# Side-chain swaps in a minibinder for a DinB-like protein

The target is a DinB-like domain-containing protein.

Target sequence: MSDANDQIPSGEIVPDDKDWTWTLTRPCPECGFEASAVGPELVPGSIAVLTRPWAKVLARADVRDRPAPGVWSALEYACHVRDVCALFAERTRLMLTEQSPRFANWDQDATAIEKSYRRADPDVVAGELAAAAQAYVESYAGVSGEQWDRPGVRSNGSEFTVLTLGQYGLHDLAHHLWDVRAAH

Starting binder sequence: SYAFLYKLYEIAVDLVEDGEYTLTQLYYWKEGLKQIIKIVKHPEFKEGLKKLYEEVVKLKNEMEAQ

Structure prediction before any mutation:
């Protein structure tokens, strides 16, 4: 058995793919994400813009098809985006209500196996993703002033503010639209 | 550079044209567009942003009236 192999991208793996914090300081050469372009006032609107196209992606006839061995299907990416939205909404809420909360690293590959992304129902995922995206947008409701600077720390040592966590999450959302050819 | 902002703009235009939005989405799009319009200097992009802003406001008002 090798369900883990079903999620490994084909071709080369960039050594720092698992830590995308460098995108907070440089444009992503693949999806074009640019953290410096997204200030506080743009974060929730950008989440809403970058998550809405998944409704059409999940309606594709080939939504379950992996384009190559080791490359996720659009369905698997949609499940991932749903779970990113839920996780980041919760982390944002904690950073707004707790003093410098600490977060475990999230193993997205293990989650994809545990939740059987490959076998998910696209119609169910569409509803779940829409709800998770709504919650993520709403986690920024009313955020103002110094709240944007409130800190949080991942267990690997990465430090975030409410703003930079939002920018970091936005890269994931933008990048996966690029992965499924839904943004150009 | 405006490259990423332009990508966001293009996606939003498509979503508006397709009728794919909720009241909450329109609210946050409106707020974001106000800020982008302030910073973009490129005349044609700025004009496109203003037109999108006006349409988003119109749609939001119509949805609230229903």
């Amino acid at each position: 058995m090798s369900d883990a192999n079903d999620q490994i991208p084909s071709g080369e793996i960039v050594p720092d793919d698992k830590d995308w914090t460098w995108t907070l300081t440089r444009p992503c050469p693949e999806c074009g994400f640019e953290a410096s372009a997204v200030g506080p006032e743009l974060v929730p609107g950008s989440i809403a813009v970058l998550t809405r196209p998944w409704a059409k992606v999940l309606a594709r006839a080939d939504v379950r098809d992996r384009p190559a061995p080791g490359v996720w299907s659009a369905l698997e990416y949609a499940c991932h985006v749903r779970d990113v939205c839920a996780l980041f909404a919760e982390r944002t809420r904690l950073m707004l209500t707790e003093q410098s909360p600490r977060f475990a690293n999230w193993d997205q590959d293990a989650t994809a196996i545990e939740k059987s992304y490959r076998r998910a129902d696209p119609d169910v995922v569409a509803g779940e993703l829409a709800a998770a995206a709504q919650a993520y947008v709403e986690s920024y409701a009313g955020v103002s002033g110094e709240q944007w600077d409130r800190p949080g720390v991942r267990s690997n040592g990465s430090e975030f503010t409410v703003l930079t966590l939002g920018q970091y999450g936005l890269h994931d959302l933008a990048h996966h639209l690029w992965d499924v050819r839904a943004a150009h | 550079s405006y490259a990423f902002l332009y990508k966001l703009y293009e996606i939003a235009v498509d979503l508006v044209e397709d009728g794919e939005y909720t009241l909450t989405q329109l609210y946050y799009w409106k707020e974001g567009l106000k800020q982008i319009i302030k910073i973009v200097k490129h005349p044609e992009f700025k004009e496109g942003l203003k037109k999108l802003y006006e349409e988003v406001v119109k749609l939001k008002n119509e949805m609230e009236a229903q």

All structures and effects described here are computed, and none has been confirmed by experiment.

## L8I

Q: What happens when the binder's Leu8, in helix 1, becomes isoleucine?

A: Binding is predicted to weaken sharply. Leu8 rests against the target's Val49 and Leu50, whereas the variant finds no reliable docking position. Isoleucine is just as hydrophobic but branches closer to the backbone, so shape probably matters here.

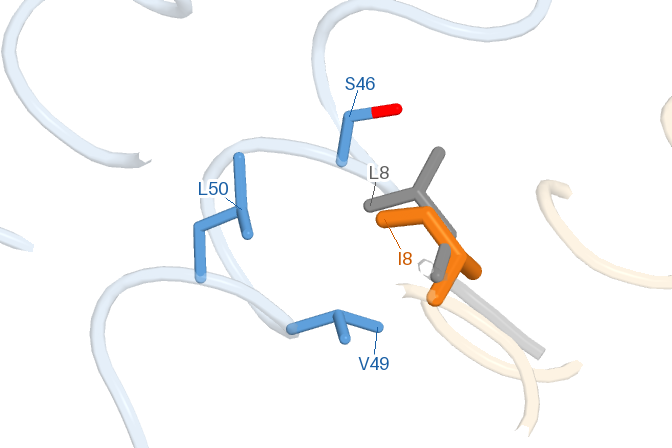
L8I beside target Ser46, Val49 and Leu50, with the old side chain gray, the new one orange and target residues blue. Throughout, dashed lines are the polar contacts of just the one model drawn; only those that persist from model to model count as bonds in the text.

## W29F

Q: Can phenylalanine stand in for the binder's Trp29 in helix 2?

A: The swap brings a large predicted loss of binding. Trp29 lies against target Val49, and with Phe29 no dependable complex emerges. The smaller ring may cover this surface less well.

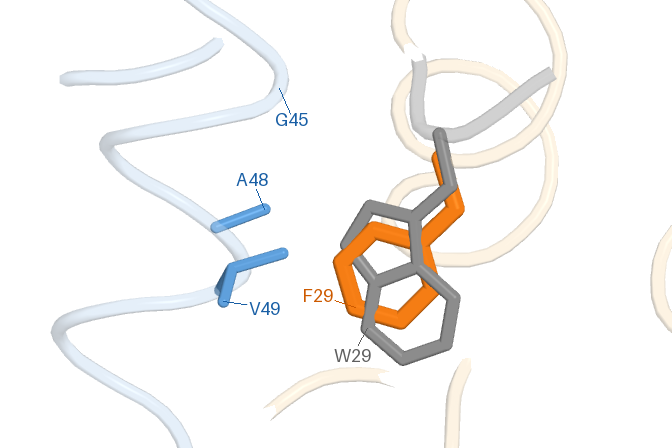
W29F near target Gly45, Ala48 and Val49.

## S1M

Q: How does methionine fare in place of Ser1, at the binder's N-terminus?

A: It is predicted to weaken binding greatly. Ser1 only grazes target Glu34, while Met1 packs against it, but the binder's Phe4 loses touch with target Ala174. The new contact may come at the expense of a more useful one.

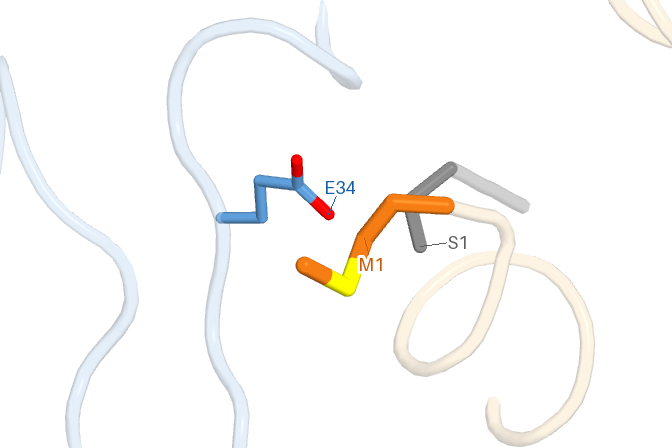
S1M next to target Glu34.

## E20L

Q: What if Glu20, in the loop after the binder's first helix, becomes leucine?

A: Predicted binding falls steeply. Glu20 forms a salt bridge with target Arg52, which leucine can only lean against. Although binder Tyr28 gains contact with target Ala141, the lost charge pairing seems to count for more.

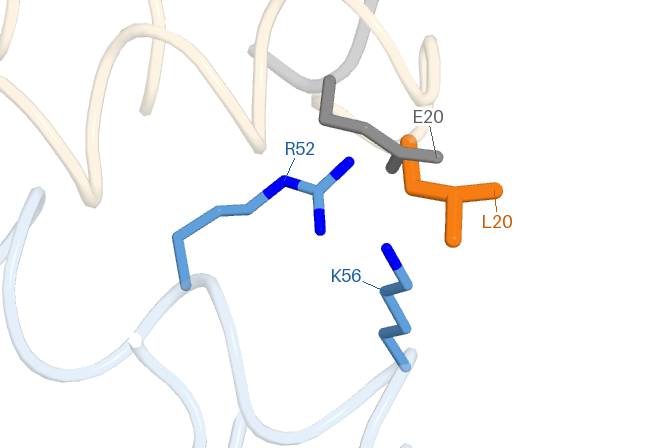
E20L with target Arg52 and Lys56.

## F4W

Q: What does tryptophan do in place of Phe4, early in the binder's helix 1?

A: The swap is predicted to strengthen binding. Phe4 touches the target's Phe33, Val38 and Ala174. Trp4 gives up Val38, keeps the others and adds Gly32, Ala37 and Leu50, suggesting that the larger ring fills this mostly nonpolar site better.

Elsewhere, binder Lys7 gains a hydrogen bond to the backbone of target Cys31, while binder Leu15 and Glu20 reach target Val49 and Lys56, respectively. The F4W variant becomes the working design.

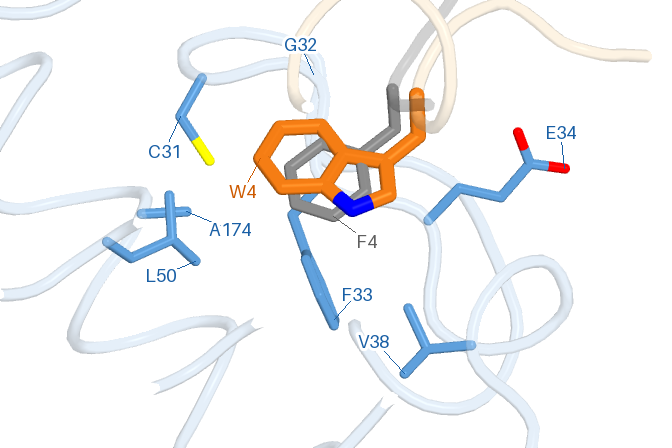
F4W among target Gly32, Phe33, Val38, Leu50 and Ala174.

## W4L

Q: Can leucine take over from the binder's new Trp4?

A: Binding is expected to become much weaker. The variant has no well-defined placement on the target. Leucine is presumably too small to span the patch from target Phe33 to Leu50 and Ala174 as tryptophan does. Trp4 stays.

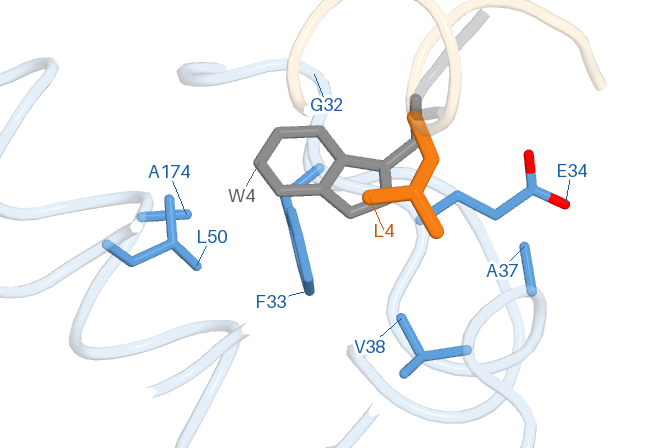
W4L with target Phe33, Ala37, Leu50 and Ala174.

## W29F with Trp4 present

Q: How does phenylalanine at binder position 29 fare in the current working design?

A: It again weakens predicted binding, though less severely. Phe29 keeps tryptophan's contact with target Val49 and adds Ala48. Binder Glu20 gains a backbone hydrogen bond with target Arg52, while binder Gln25 loses contact with that arginine. These shifts do not clearly explain the loss, but both backgrounds favor tryptophan.

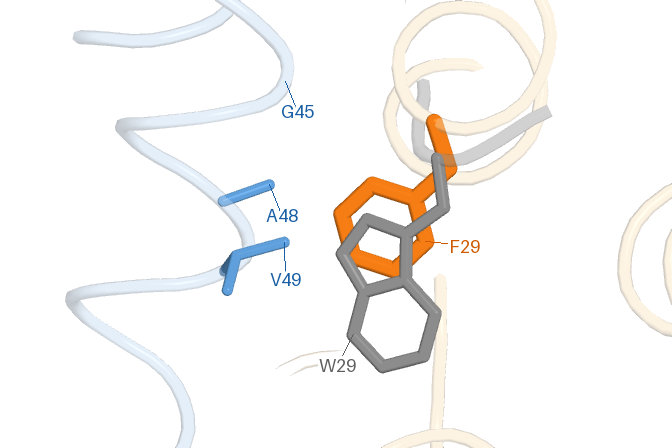
W29F beside target Gly45, Ala48 and Val49.

## Y28G

Q: What follows when Tyr28, in the binder's helix 2, becomes glycine?

A: A major weakening of binding is predicted. Tyr28 packs against target Pro44 and Val137, and without it the binder cannot be placed with confidence. Glycine removes the ring and also tends to destabilize helices, so either effect could contribute.

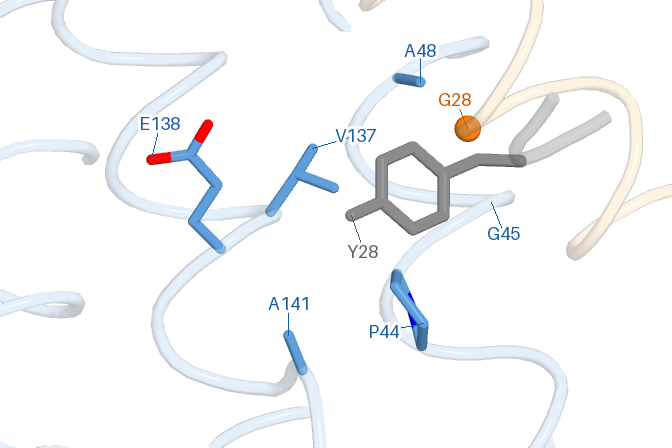
Y28G near target Pro44, Val137 and Ala141.

## T24E

Q: What is the effect of glutamate in place of Thr24, near the start of the binder's helix 2?

A: Predicted binding strengthens. In the working design, Thr24 only brushes target Gln134 and Glu138. Glu24 packs against Gln134 and hydrogen-bonds to it, although it also brings a negative charge close to Glu138. Its longer reach may help, as may glutamate's greater preference for helices. T24E joins the working design.

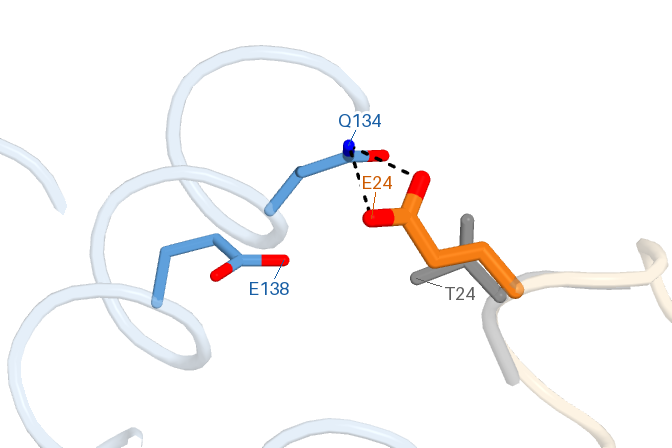
T24E facing target Gln134 and Glu138.

## G32A/I36M

Q: What happens when the binder's Gly32 becomes alanine and its Ile36 becomes methionine, both in helix 2?

A: Together they are predicted to strengthen binding. Binder Gly32 hardly reaches target Leu42, whereas Ala32 settles against target Gly45. Met36 packs on Leu42, as isoleucine did. The gain comes despite binder Leu8, Ala12 and Glu20 losing packing with target Ser46, Val49 and Arg52, respectively.

Alanine may fill a small gap and steady the helix, and flexible methionine may fit Leu42 better, but neither swap is tried alone. Both are carried forward.

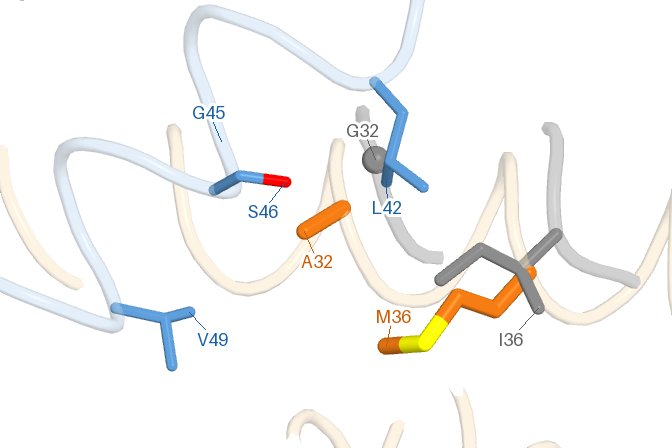
G32A/I36M with target Leu42, Gly45, Ser46 and Val49.

## K7Y

Q: How does tyrosine do in place of Lys7 in the binder's helix 1?

A: It is predicted to weaken binding. Lys7 by now donates a hydrogen bond to the backbone of target His184, while Tyr7 merely skims Leu177. Binder Leu5 and Tyr28 also lose contact with target Ala37 and Ala141, respectively. Flexible lysine seems better able to reach a backbone partner than a rigid ring.

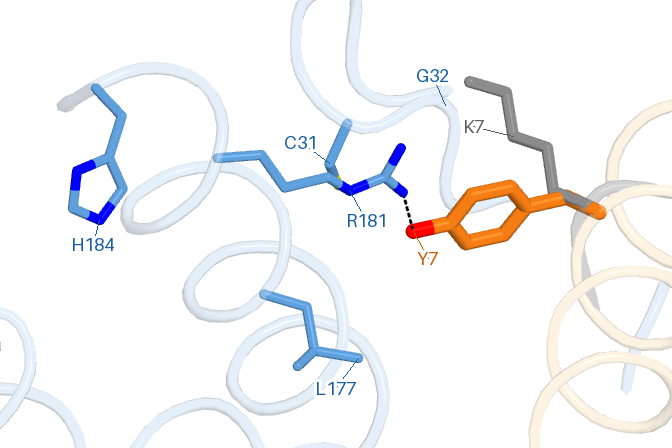
K7Y near target Cys31, Leu177 and His184.

## E24R

Q: What if the charge at binder position 24 is reversed, from glutamate to arginine?

A: Predicted binding is essentially unchanged. Arg24 replaces the like-charge encounter with target Glu138 by a salt bridge. Binder Tyr28 also touches Glu138, and binder Leu8 regains target Ser46. Since opposite charges fare alike, length or helix preference may matter more than charge here. The working design keeps Glu24.

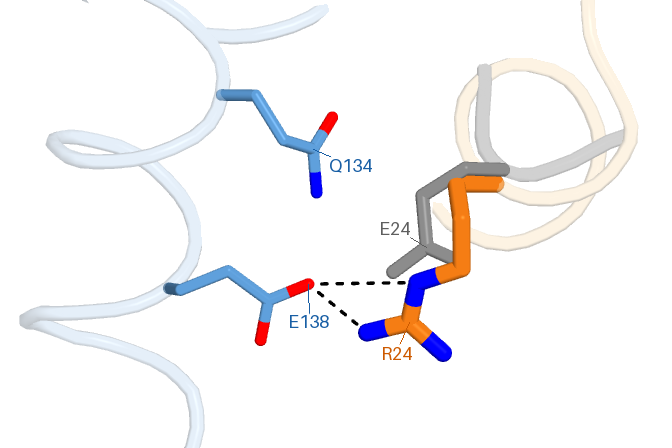
E24R facing target Gln134 and Glu138.

## W4Q/Y21R

Q: What comes of changing the binder's Trp4 to glutamine and its loop residue Tyr21 to arginine?

A: The pair is predicted to weaken binding severely. Trp4 covers the patch around target Phe33, Tyr21 only just reaches target Arg52, and the variant has no convincing bound arrangement. Given the W4L result, losing the ring is a likely cause, but a positive charge near Arg52 could also hurt, and the two effects cannot be separated.

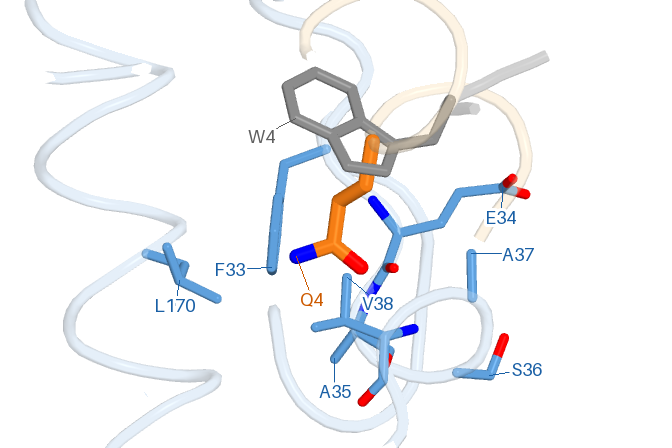
W4Q near target Phe33, Ala37 and Val38, with the variant laid onto the earlier design's pose.

## L5R/D18E

Q: How does the binder respond when Leu5 becomes arginine and Asp18 becomes glutamate, at opposite ends of helix 1?

A: Modelled binding drops drastically. Leu5 packs on target Ala37, and Asp18 lies against target Lys56 in a salt bridge. The variant's position is too uncertain to assign contacts. Arginine puts a charge at a nonpolar contact, and the longer glutamate may misalign the salt bridge, so either could be responsible.

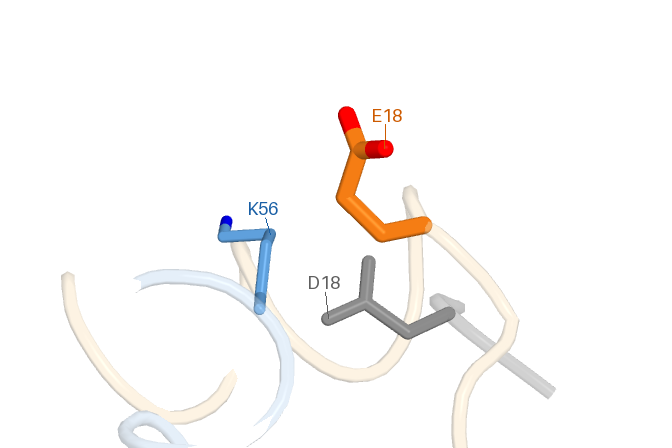
D18E beside target Lys56.

## H42D

Q: What does aspartate do in place of His42, in the loop after the binder's helix 2?

A: It makes no appreciable difference to predicted binding. Neither residue keeps a lasting contact with the target, which probably explains the tolerance. His42 is retained.

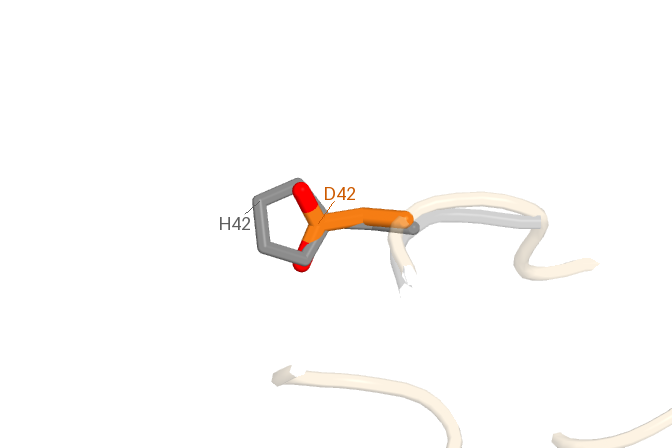
H42D, with no target residue close enough to be drawn.

## I11V

Q: What happens when the binder's Ile11, in helix 1, is shortened to valine?

A: Binding is predicted to stay about level. Both side chains pack on target Val49, so isoleucine's extra carbon appears dispensable. Binder Lys7 and Leu8 pick up contacts with target Gly32 and Ser46, respectively, without evident benefit. The working design keeps Ile11.

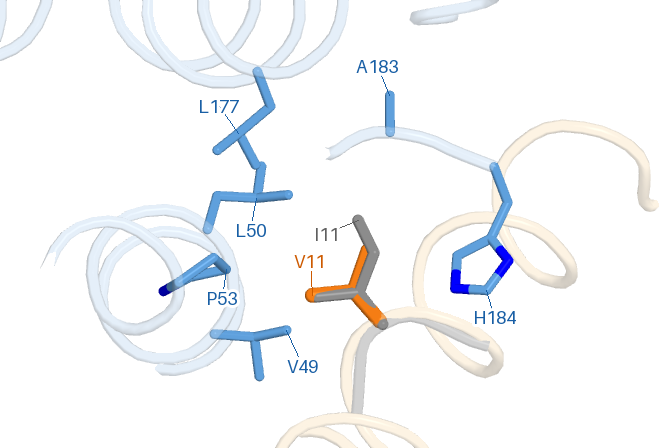
I11V near target Val49, Leu50 and Pro53.

## The resulting design

The best design overall carries F4W/T24E/G32A/I36M. It has a confidently modelled interface and is predicted to bind far more strongly than the starting binder.

Final sequence: SYAWLYKLYEIAVDLVEDGEYTLEQLYYWKEALKQMIKIVKHPEFKEGLKKLYEEVVKLKNEMEAQ

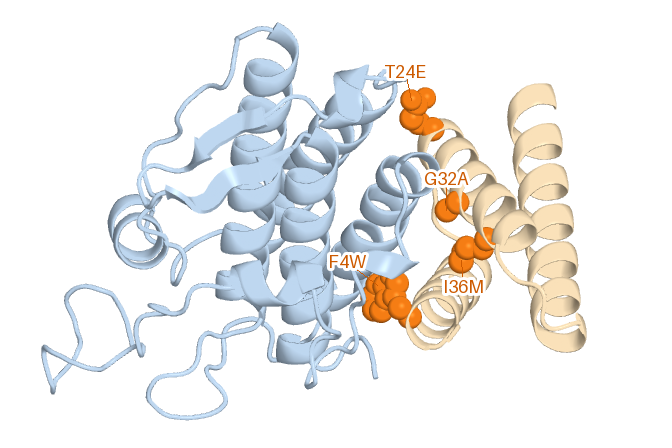
The final complex, with the target pale blue, the binder pale orange and side chains that differ from the start as orange spheres.

## What this target wants from a binder

The predictions favor a hydrophobic face built around large aromatic side chains. Binder position 4 does best with tryptophan, spanning target Phe33, Leu50 and Ala174. Trp29 covers target Ala48, Val49 and Arg52, and Tyr28 meets target Pro44, Val137 and Ala141. Binder position 8 prefers leucine to isoleucine against target Val49 and Leu50, while position 11 accepts isoleucine or valine. Binder Ala32 and Met36 are favored as a pair against target Gly45 and Leu42.

Around this core, the predictions favor polar side chains: binder Lys7 for the target backbone, Glu20 near target Arg52, and a long residue of either charge at position 24. Binder Leu5 on target Ala37 and Asp18 paired with target Lys56 are best kept, though they are only changed together.

The swaps to avoid are those that shrink the binder's key aromatics, replace Lys7 with tyrosine or Glu20 with leucine, or put methionine at position 1. An added contact or salt bridge does not by itself mean stronger predicted binding.